Designing a nanobody against a Deinococcus restriction endonuclease

This site mixes oily and charged chemistry. One helical stretch sets leucines among basic side chains, while a neighbouring stretch places a cysteine and a histidine beside acidic ones. A binder has to cover the nonpolar surface while compensating any charge it takes out of water. The target is a restriction endonuclease from Deinococcus, possibly a single domain of it, and the binder is a 120-residue nanobody. All structures and binding outcomes here are predictions, with no experimental measurement behind them.

Target sequence: MQLNDQLVTEYKSESQRARIMTEYWVGSHIACPRCQGTLTPLSNNARGADFSCANCTQRFQLKSYRGKSKSKLIGAEYRTTLKTHLSEDAPDLLVLRFQRDLTVNEVIHYRKDDICEHHILPRKPLGPNARRAGWQGCMLDLSSIPGTMIFPLIH

Starting nanobody: QVQLQESGGGLVQPGGSLRLSCAASGSSYSFNSMGWYRQTPGNQRELVATIINTGTTIYADSLKGRFTISRENAENTVYLQMNSLKPEDTAIYYCKYRALSSSGGVLDYWGQGTQVTVSS

A model of the two together, with the target as the first chain:
Amino acid sequence: MQLNDQLVTEYKSESQRARIMTEYWVGSHIACPRCQGTLTPLSNNARGADFSCANCTQRFQLKSYRGKSKSKLIGAEYRTTLKTHLSEDAPDLLVLRFQRDLTVNEVIHYRKDDICEHHILPRKPLGPNARRAGWQGCMLDLSSIPGTMIFPLIH
Amino acid sequence: QVQLQESGGGLVQPGGSLRLSCAASGSSYSFNSMGWYRQTPGNQRELVATIINTGTTIYADSLKGRFTISRENAENTVYLQMNSLKPEDTAIYYCKYRALSSSGGVLDYWGQGTQVTVSS
Repeated sequence: MQLNDQLVTEYKSESQRARIMTEYWVGSHIACPRCQGTLTPLSNNARGADFSCANCTQRFQLKSYRGKSKSKLIGAEYRTTLKTHLSEDAPDLLVLRFQRDLTVNEVIHYRKDDICEHHILPRKPLGPNARRAGWQGCMLDLSSIPGTMIFPLIH
Repeated sequence: QVQLQESGGGLVQPGGSLRLSCAASGSSYSFNSMGWYRQTPGNQRELVATIINTGTTIYADSLKGRFTISRENAENTVYLQMNSLKPEDTAIYYCKYRALSSSGGVLDYWGQGTQVTVSS
């Protein structure tokens, strides 16, 4: 199963290309891991979520990365990520790993109920010379989530 | 087994202030966060404010600058100072205590709720 790079021929940013390819792939291949309903893409302004289930309304955030398996992922702005996680409509997390040849190796579902504030770590704020000086990202550290709470969605 | 004792709710006029408190007892698990949520009939509970074990505080956008969460060090007690209260702040306020078990499991505990009514 491979990502479709024909979708992104006009994009130059590696991160934007990956986001478009992986969001399309998930919407096309992954049923809702909670209820088997259809995952519907959300707009860019959807408060930290990329999909919602048409049946159970659970929201999902997609993170993707290339290469070897890892449990520490770059997240978004720290305080916004915490606030989204703490909300009653917090999204579950989908993590997609792929290769340079665009092969999708794994998609892992993490339930919001199994993610805690200590999994959402602040990174150092950007320095005073950065375009967005003072902006603080987060790292999602999933290494401490017990294996029984990790749900692979593909072989 | 965590028990949460909420207090400080009641009736107040618009523009007034209240201070909610929530004391946690009986916990043998690692403290992770404590906070306040509120609910009106027919709606989902919404985040009001949370303080996490590192001291970081998170507030809902709609409350900007009017509410302050704080935590007493060794007492497992959090406070919500609510200033400039408006009729739309009328709700049941629930304390939430989040702990981690030794195996890394997330354990959430909720208070029974305390009514806050803002009315002239």

Numbering runs sequentially along each chain, without an antibody scheme. At the start, the binder's CDR2 and nearby framework cover target Leu82 and Leu86, while its CDR1 and CDR3 meet target Cys116 and Glu117. Framework Arg45 and Asp61 form salt bridges with target Glu88 and Lys83. Every change is made in the binder, and each mutant is compared with the parent sequence, meaning the best design so far.

Due to Arg98Leu, the predicted interaction is severely undermined. In CDR3, Arg98 forms a salt bridge with target Glu117, hydrogen-bonds to His85 and rests against Cys116. Leucine can make neither polar bond, which probably explains why the mutant has no reliable docking position.

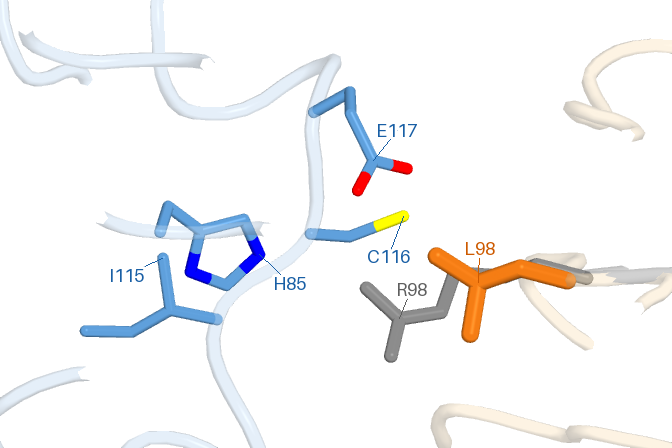
Arg98Leu overlaid on the parent pose near target His85, Cys116 and Glu117, with the old side chain gray, the new one orange and target residues blue. Each close-up shows one of several predicted models, with close polar atoms joined by dashes; the discussion ignores those that don't recur across predictions.

Swapped into the parent sequence, Asn32Val + Ser33Tyr + Ser103Arg greatly impairs predicted binding. Asn32 and Ser33 in CDR1 both hydrogen-bond to target Glu117, and Ser103 in CDR3 only grazes target Pro146. No dependable complex emerges, plausibly because valine cannot supply its bond and tyrosine is too long to stand in for serine.

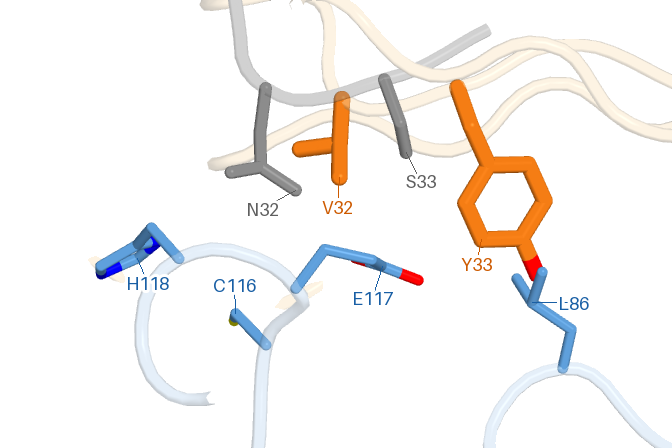
Asn32Val and Ser33Tyr beside target Leu86, Cys116, Glu117 and His118.

Against the target, the Ser33Lys + Leu100Arg + Val106Tyr form is predicted to perform far worse than the parent. It replaces a small partner of target Glu117 and both aliphatic CDR3 residues that cover target Cys116. The larger side chains may crowd this patch, but the placement is too uncertain to tell.

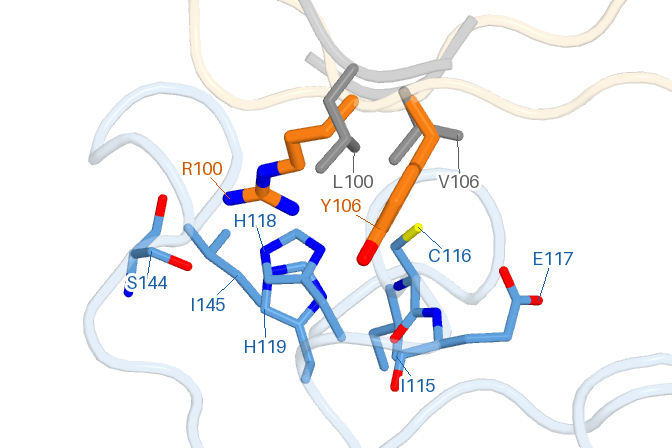
Leu100Arg and Val106Tyr overlaid on the parent pose near target Cys116, Glu117 and His118.

Due to Arg98His + Leu100His + Gly104Asn, the modelled interaction is badly weakened, and no convincing pose remains. Histidine is shorter than arginine and mostly neutral, so it is a poor substitute opposite target Glu117. Leu100's nonpolar contact with target Cys116 and His118 is also given up, whereas Gly104 has no stable contact to lose.

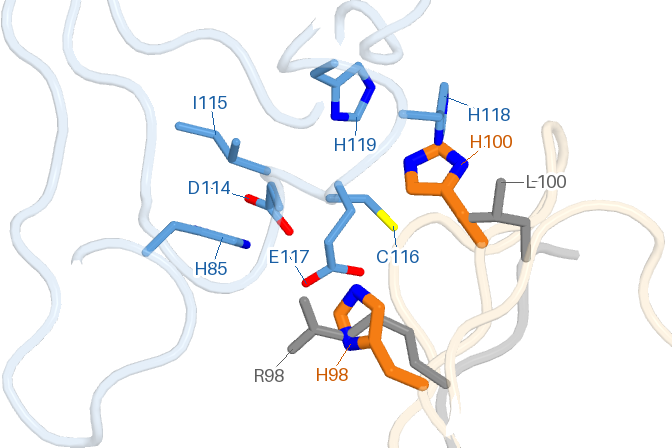
Arg98His and Leu100His overlaid on the parent pose near target His85, Cys116, Glu117 and His118.

Introduced into the parent, Arg98Lys + Gly104Ile + Val106Tyr impairs predicted binding. Lys98 touches target Glu117 but does not reproduce the salt bridge, suggesting that positive charge alone is not enough. Tyr106 gains hydrogen bonds to target His118 and His119, while the binder's Leu100 loses its contacts and Ile104 finds none.

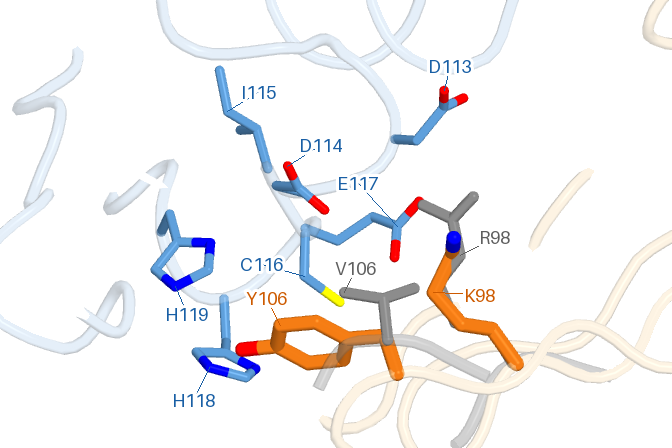
Arg98Lys and Val106Tyr beside target Cys116, Glu117, His118 and His119.

The Thr56Val form is predicted to perform better than the parent and takes its place. This CDR2 position only brushes target Tyr78, Arg79 and Leu82, before and after. Trading a hydroxyl for a methyl may suit these partly nonpolar surroundings. The contacts do not explain the gain, however, since the binder's Asn32 loosens from target Cys116 and its Arg98 loses the bond to His85.

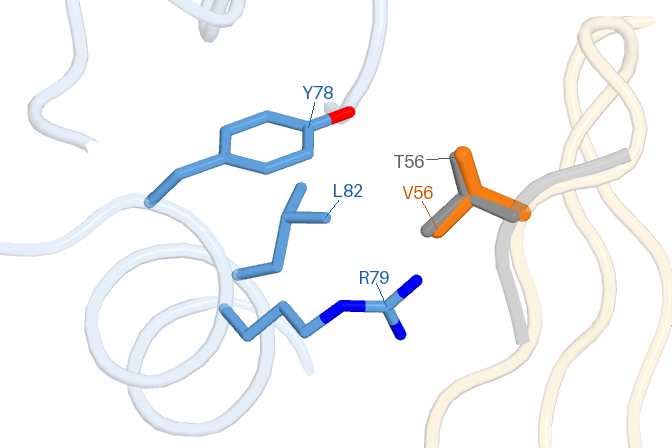
Thr56Val beside target Tyr78, Arg79 and Leu82.

Due to Asn32Gln + Ser33Lys + Val56Trp, the predicted interaction is heavily undermined. The nanobody docks differently: Lys33 pairs with target Glu10 in place of Glu117, Trp56 lies against target Tyr11 and Ile20, and Gln32 has no steady partner. The bulkier residues may not fit the original site.

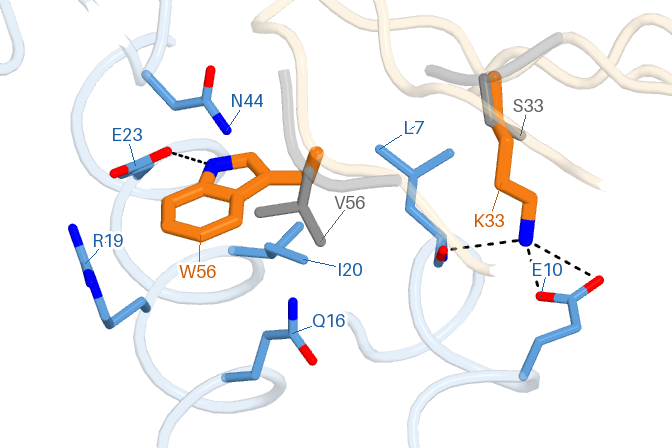
Ser33Lys and Val56Trp near target Leu7, Glu10, Arg19 and Ile20, with the parent laid onto the new pose.

Swapped in together, Thr50Asp + Ile58Ala + Arg98Phe + Val106Leu sharply reduces predicted binding and leaves the docking unresolved. Aspartate puts a charge where CDR2 meets target Leu86, alanine removes much of the cover over target Leu82, and phenylalanine cannot form the Glu117 salt bridge. Any of these could be responsible, as could the longer leucine beside target Cys116.

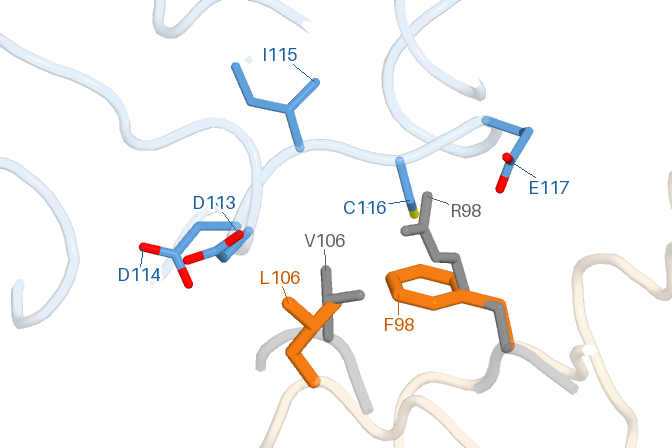
Arg98Phe and Val106Leu overlaid on the parent pose near target Asp114, Cys116 and Glu117.

The Ser30Asn + Asn32Leu + Ile52Leu + Ile58Val form is computed to outperform the parent and is carried forward. Leu32 settles against target Cys116, which asparagine only skims. Leu52 keeps its contact with target Glu117 and adds Leu82, while the smaller Val58 retains Leu82 and Lys83 but releases Arg79 and Leu86. Position 30 stays unengaged. Elsewhere, the binder's Arg98 reaches target Leu86 and its Trp110 reaches Glu88. A better nonpolar fit is a likely reason, though no single change can be credited.

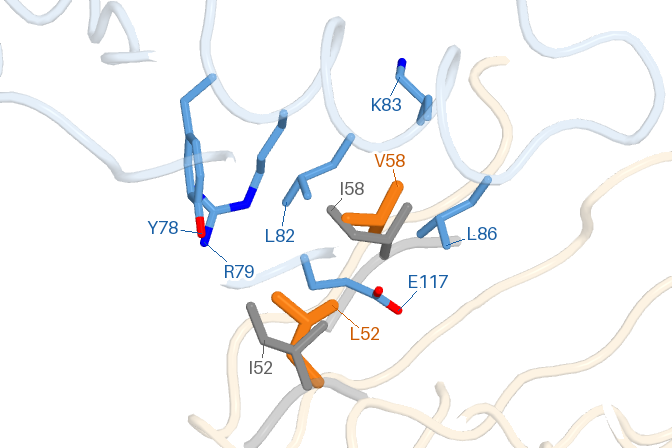
Ile52Leu and Ile58Val beside target Leu82, Lys83, Leu86 and Glu117.

Due to Tyr59Phe + Ser103Ala + Gly105Val + Val106Asp, the predicted interaction is weakened. Asp106 still touches target Cys116 but loses the backbone hydrogen bond that Val106 now makes with target Asp113, perhaps through repulsion between the acids. Phe59 stays marginal, positions 103 and 105 lose their faint contacts, and the binder's Leu32 leaves Cys116.

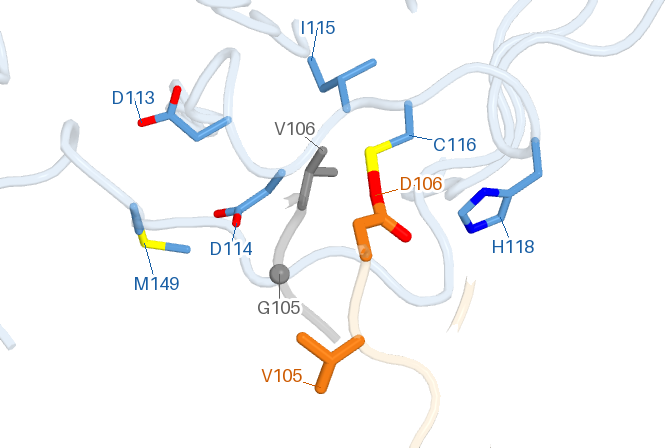
Gly105Val and Val106Asp beside target Asp113, Asp114, Cys116 and Met149.

Placed in the parent, Thr50Arg + Arg98Ser + Ser103Ala severely impairs predicted binding, with no trustworthy pose. Serine is too short to replace arginine's bridge to target Glu117. Arg50 brings a long, charged side chain against target Leu86 and does not appear to compensate, while position 103 has little contact to lose.

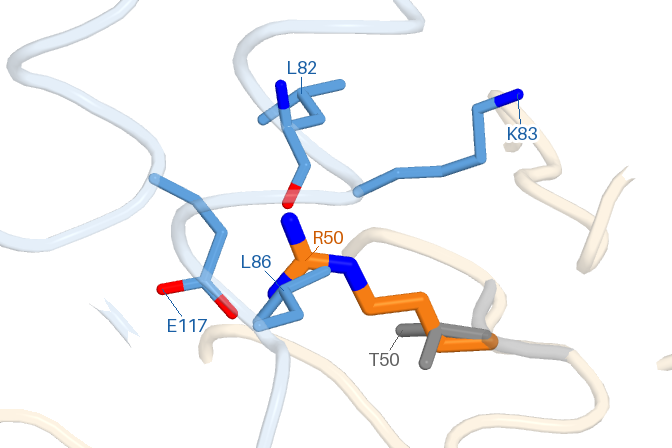
Thr50Arg overlaid on the parent pose near target Leu82, Lys83, Leu86 and Glu117.

Against the target, the Leu32Glu + Ser33Val + Ser103Thr form is expected to fare far worse than the parent. The pose shifts, moving position 32 from target Cys116 to Leu7 and breaking the binder's contacts with Leu86 and Tyr78, with Thr103 unengaged. Placing an acid near target Glu117 while removing its serine partner is a plausible cause.

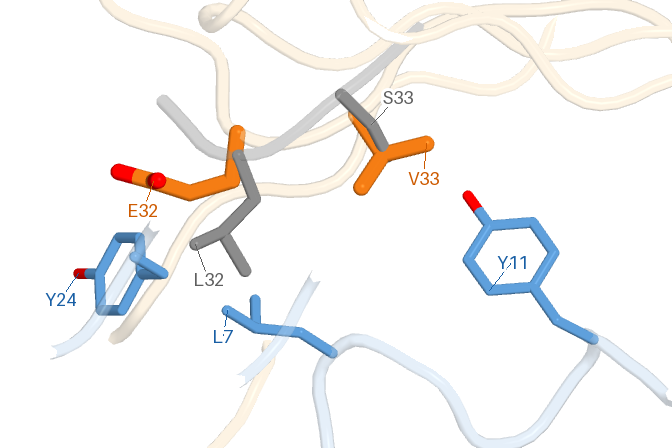
Leu32Glu and Ser33Val near target Leu7, Tyr11 and Tyr24, with the parent laid onto the new pose.

Due to Leu32Thr + Thr50Asp + Leu52Trp + Gly104Pro, the modelled interaction is greatly undermined and the docking becomes uncertain. Threonine offers target Cys116 less nonpolar surface, and aspartate again faces target Leu86. Tryptophan may overfill the space between target Leu82 and Glu117, and proline restricts CDR3. These effects cannot be separated.

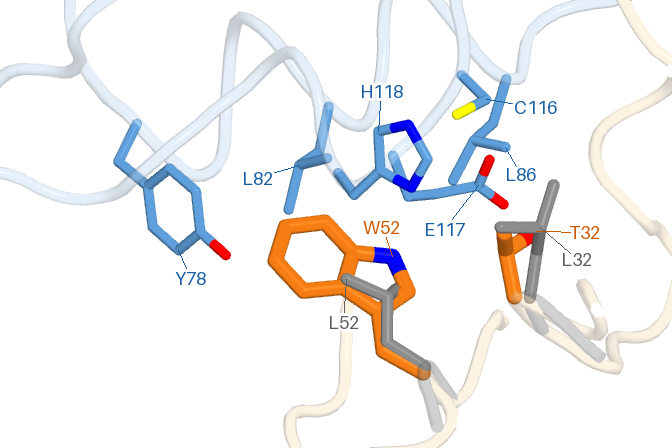
Leu32Thr and Leu52Trp overlaid on the parent pose near target Leu82, Cys116 and Glu117.

Swapped into the parent sequence, Gly104Ala does not appreciably alter predicted binding, and glycine stays. Gly104 only skims target Met149 and alanine makes no lasting contact, so the extra methyl probably lies outside the interface.

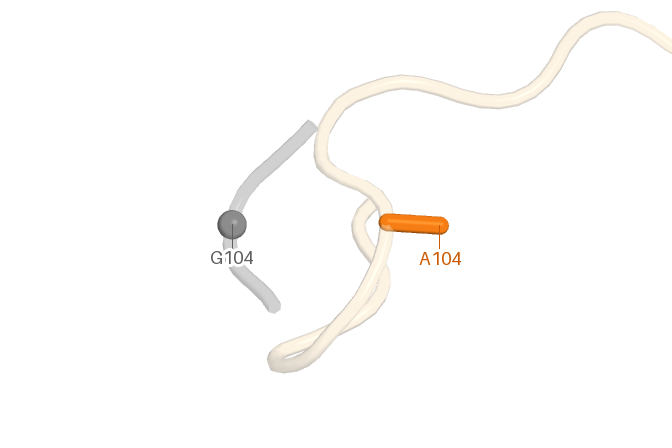
Gly104Ala with the parent laid onto the new pose and no target residue near enough to draw.

The Leu52Tyr + Val58Glu + Leu100Met + Val106Leu form is predicted to perform much worse than the parent and has no well-defined pose. Both aliphatic CDR2 residues over target Leu82 give way, one to a ring and one to a charge. That seems more disruptive than the conservative changes near target Cys116, but none is tested alone.

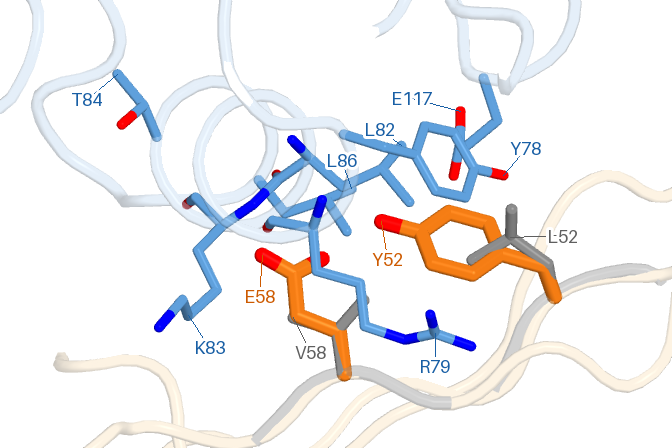
Leu52Tyr and Val58Glu overlaid on the parent pose near target Leu82, Lys83, Leu86 and Glu117.

Due to Arg98Tyr, the predicted interaction is severely weakened. Tyrosine lies against target Cys116 and Glu117 and hydrogen-bonds to His118, but the salt bridge and the Leu86 contact are gone. The binder's Leu32, Leu47 and Leu52 also lose contacts. As with leucine here, a neutral side chain appears unable to replace arginine's pairing with Glu117.

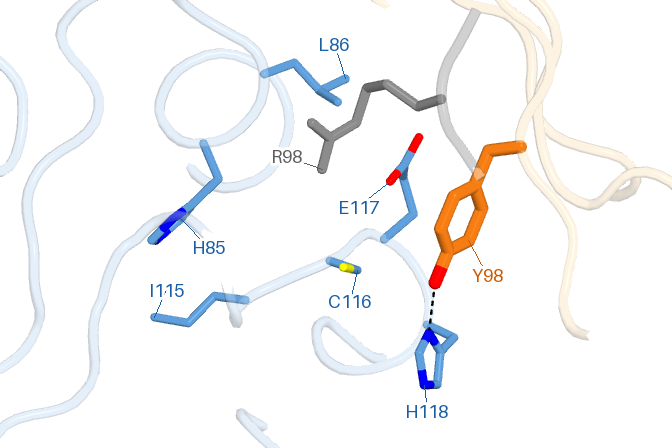
Arg98Tyr beside target Leu86, Cys116, Glu117 and His118.

Added to the parent, Thr50Val + Asn53Asp + Asp108Ser boosts predicted binding, and all three changes are kept. Val50 meets target Leu86 as threonine does, but with a wholly nonpolar side chain. Asp53 in CDR2 hydrogen-bonds to and rests against target His118, where asparagine has no steady contact. Position 108 remains unengaged. The binder's Leu32 extends to Glu117 and His118, and its Leu47 regains Leu86. The gain may come from either region or both.

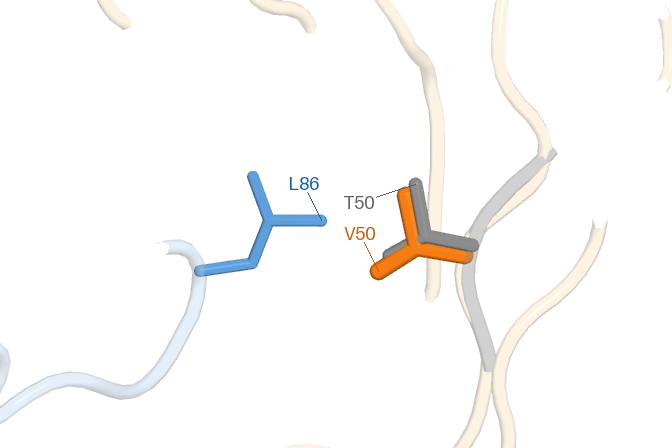
Thr50Val beside target Leu86.

Against the target, the Leu32Ser + Val50Tyr + Val58Glu + Ser103Leu form is predicted to perform worse than the parent, which is retained. Tyr50 adds a hydrogen bond to target Glu117, and Glu58 forms salt bridges with target Arg79 and Lys83. However, Ser32 loses leucine's contacts, positions 52 and 58 both leave target Leu82, and Leu103 stays peripheral. The new polar bonds apparently do not repay the lost nonpolar cover.

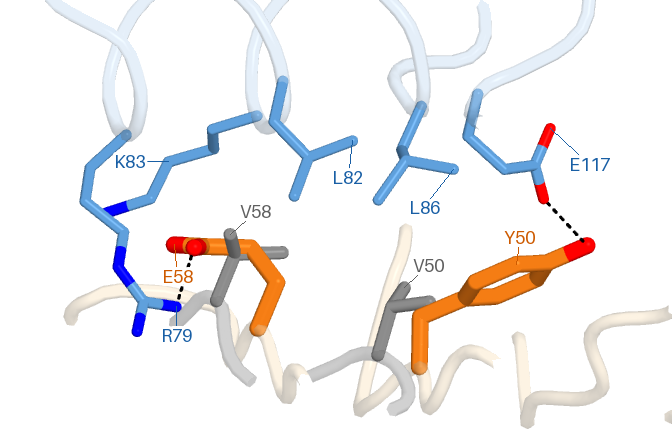
Val50Tyr and Val58Glu beside target Arg79, Leu82, Lys83, Leu86 and Glu117.

The best design overall is Ser30Asn + Asn32Leu + Thr50Val + Ile52Leu + Asn53Asp + Thr56Val + Ile58Val + Asp108Ser. It is predicted to bind far better than the start, with a confidently modelled interface.

Final nanobody: QVQLQESGGGLVQPGGSLRLSCAASGSSYNFLSMGWYRQTPGNQRELVAVILDTGVTVYADSLKGRFTISRENAENTVYLQMNSLKPEDTAIYYCKYRALSSSGGVLSYWGQGTQVTVSS

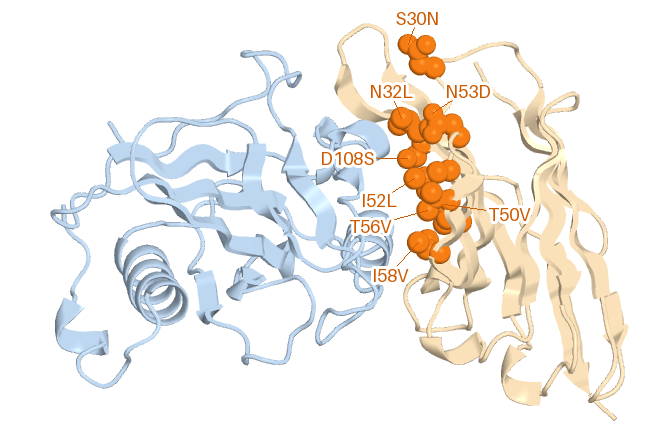
The whole final complex, with the target pale blue, the binder pale orange and side chains that differ from the start as orange spheres.

The predictions favor a binder that pairs target Glu117 with arginine at position 98, supported by a hydrogen bond from Ser33. The evidence is clearest for Arg98, where both isolated replacements cause large predicted losses. Around this pair, they favor modest aliphatic side chains: Val50, Leu52, Val56 and Val58 over target Tyr78, Leu82 and Leu86, and Leu32, Leu100 and Val106 around target Cys116. Of these, only Val56 is tested alone.

At the edges, the preferred design offers Asp53 to target His118 and keeps the framework salt bridges from Arg45 to target Glu88 and Asp61 to target Lys83. Position 104 tolerates alanine without benefit. Judging mostly from combined changes, the predictions disfavor replacing Ser33, adding charges or large rings over the leucine patch, and placing acids at binder positions 32 or 106 beside the target's own acids.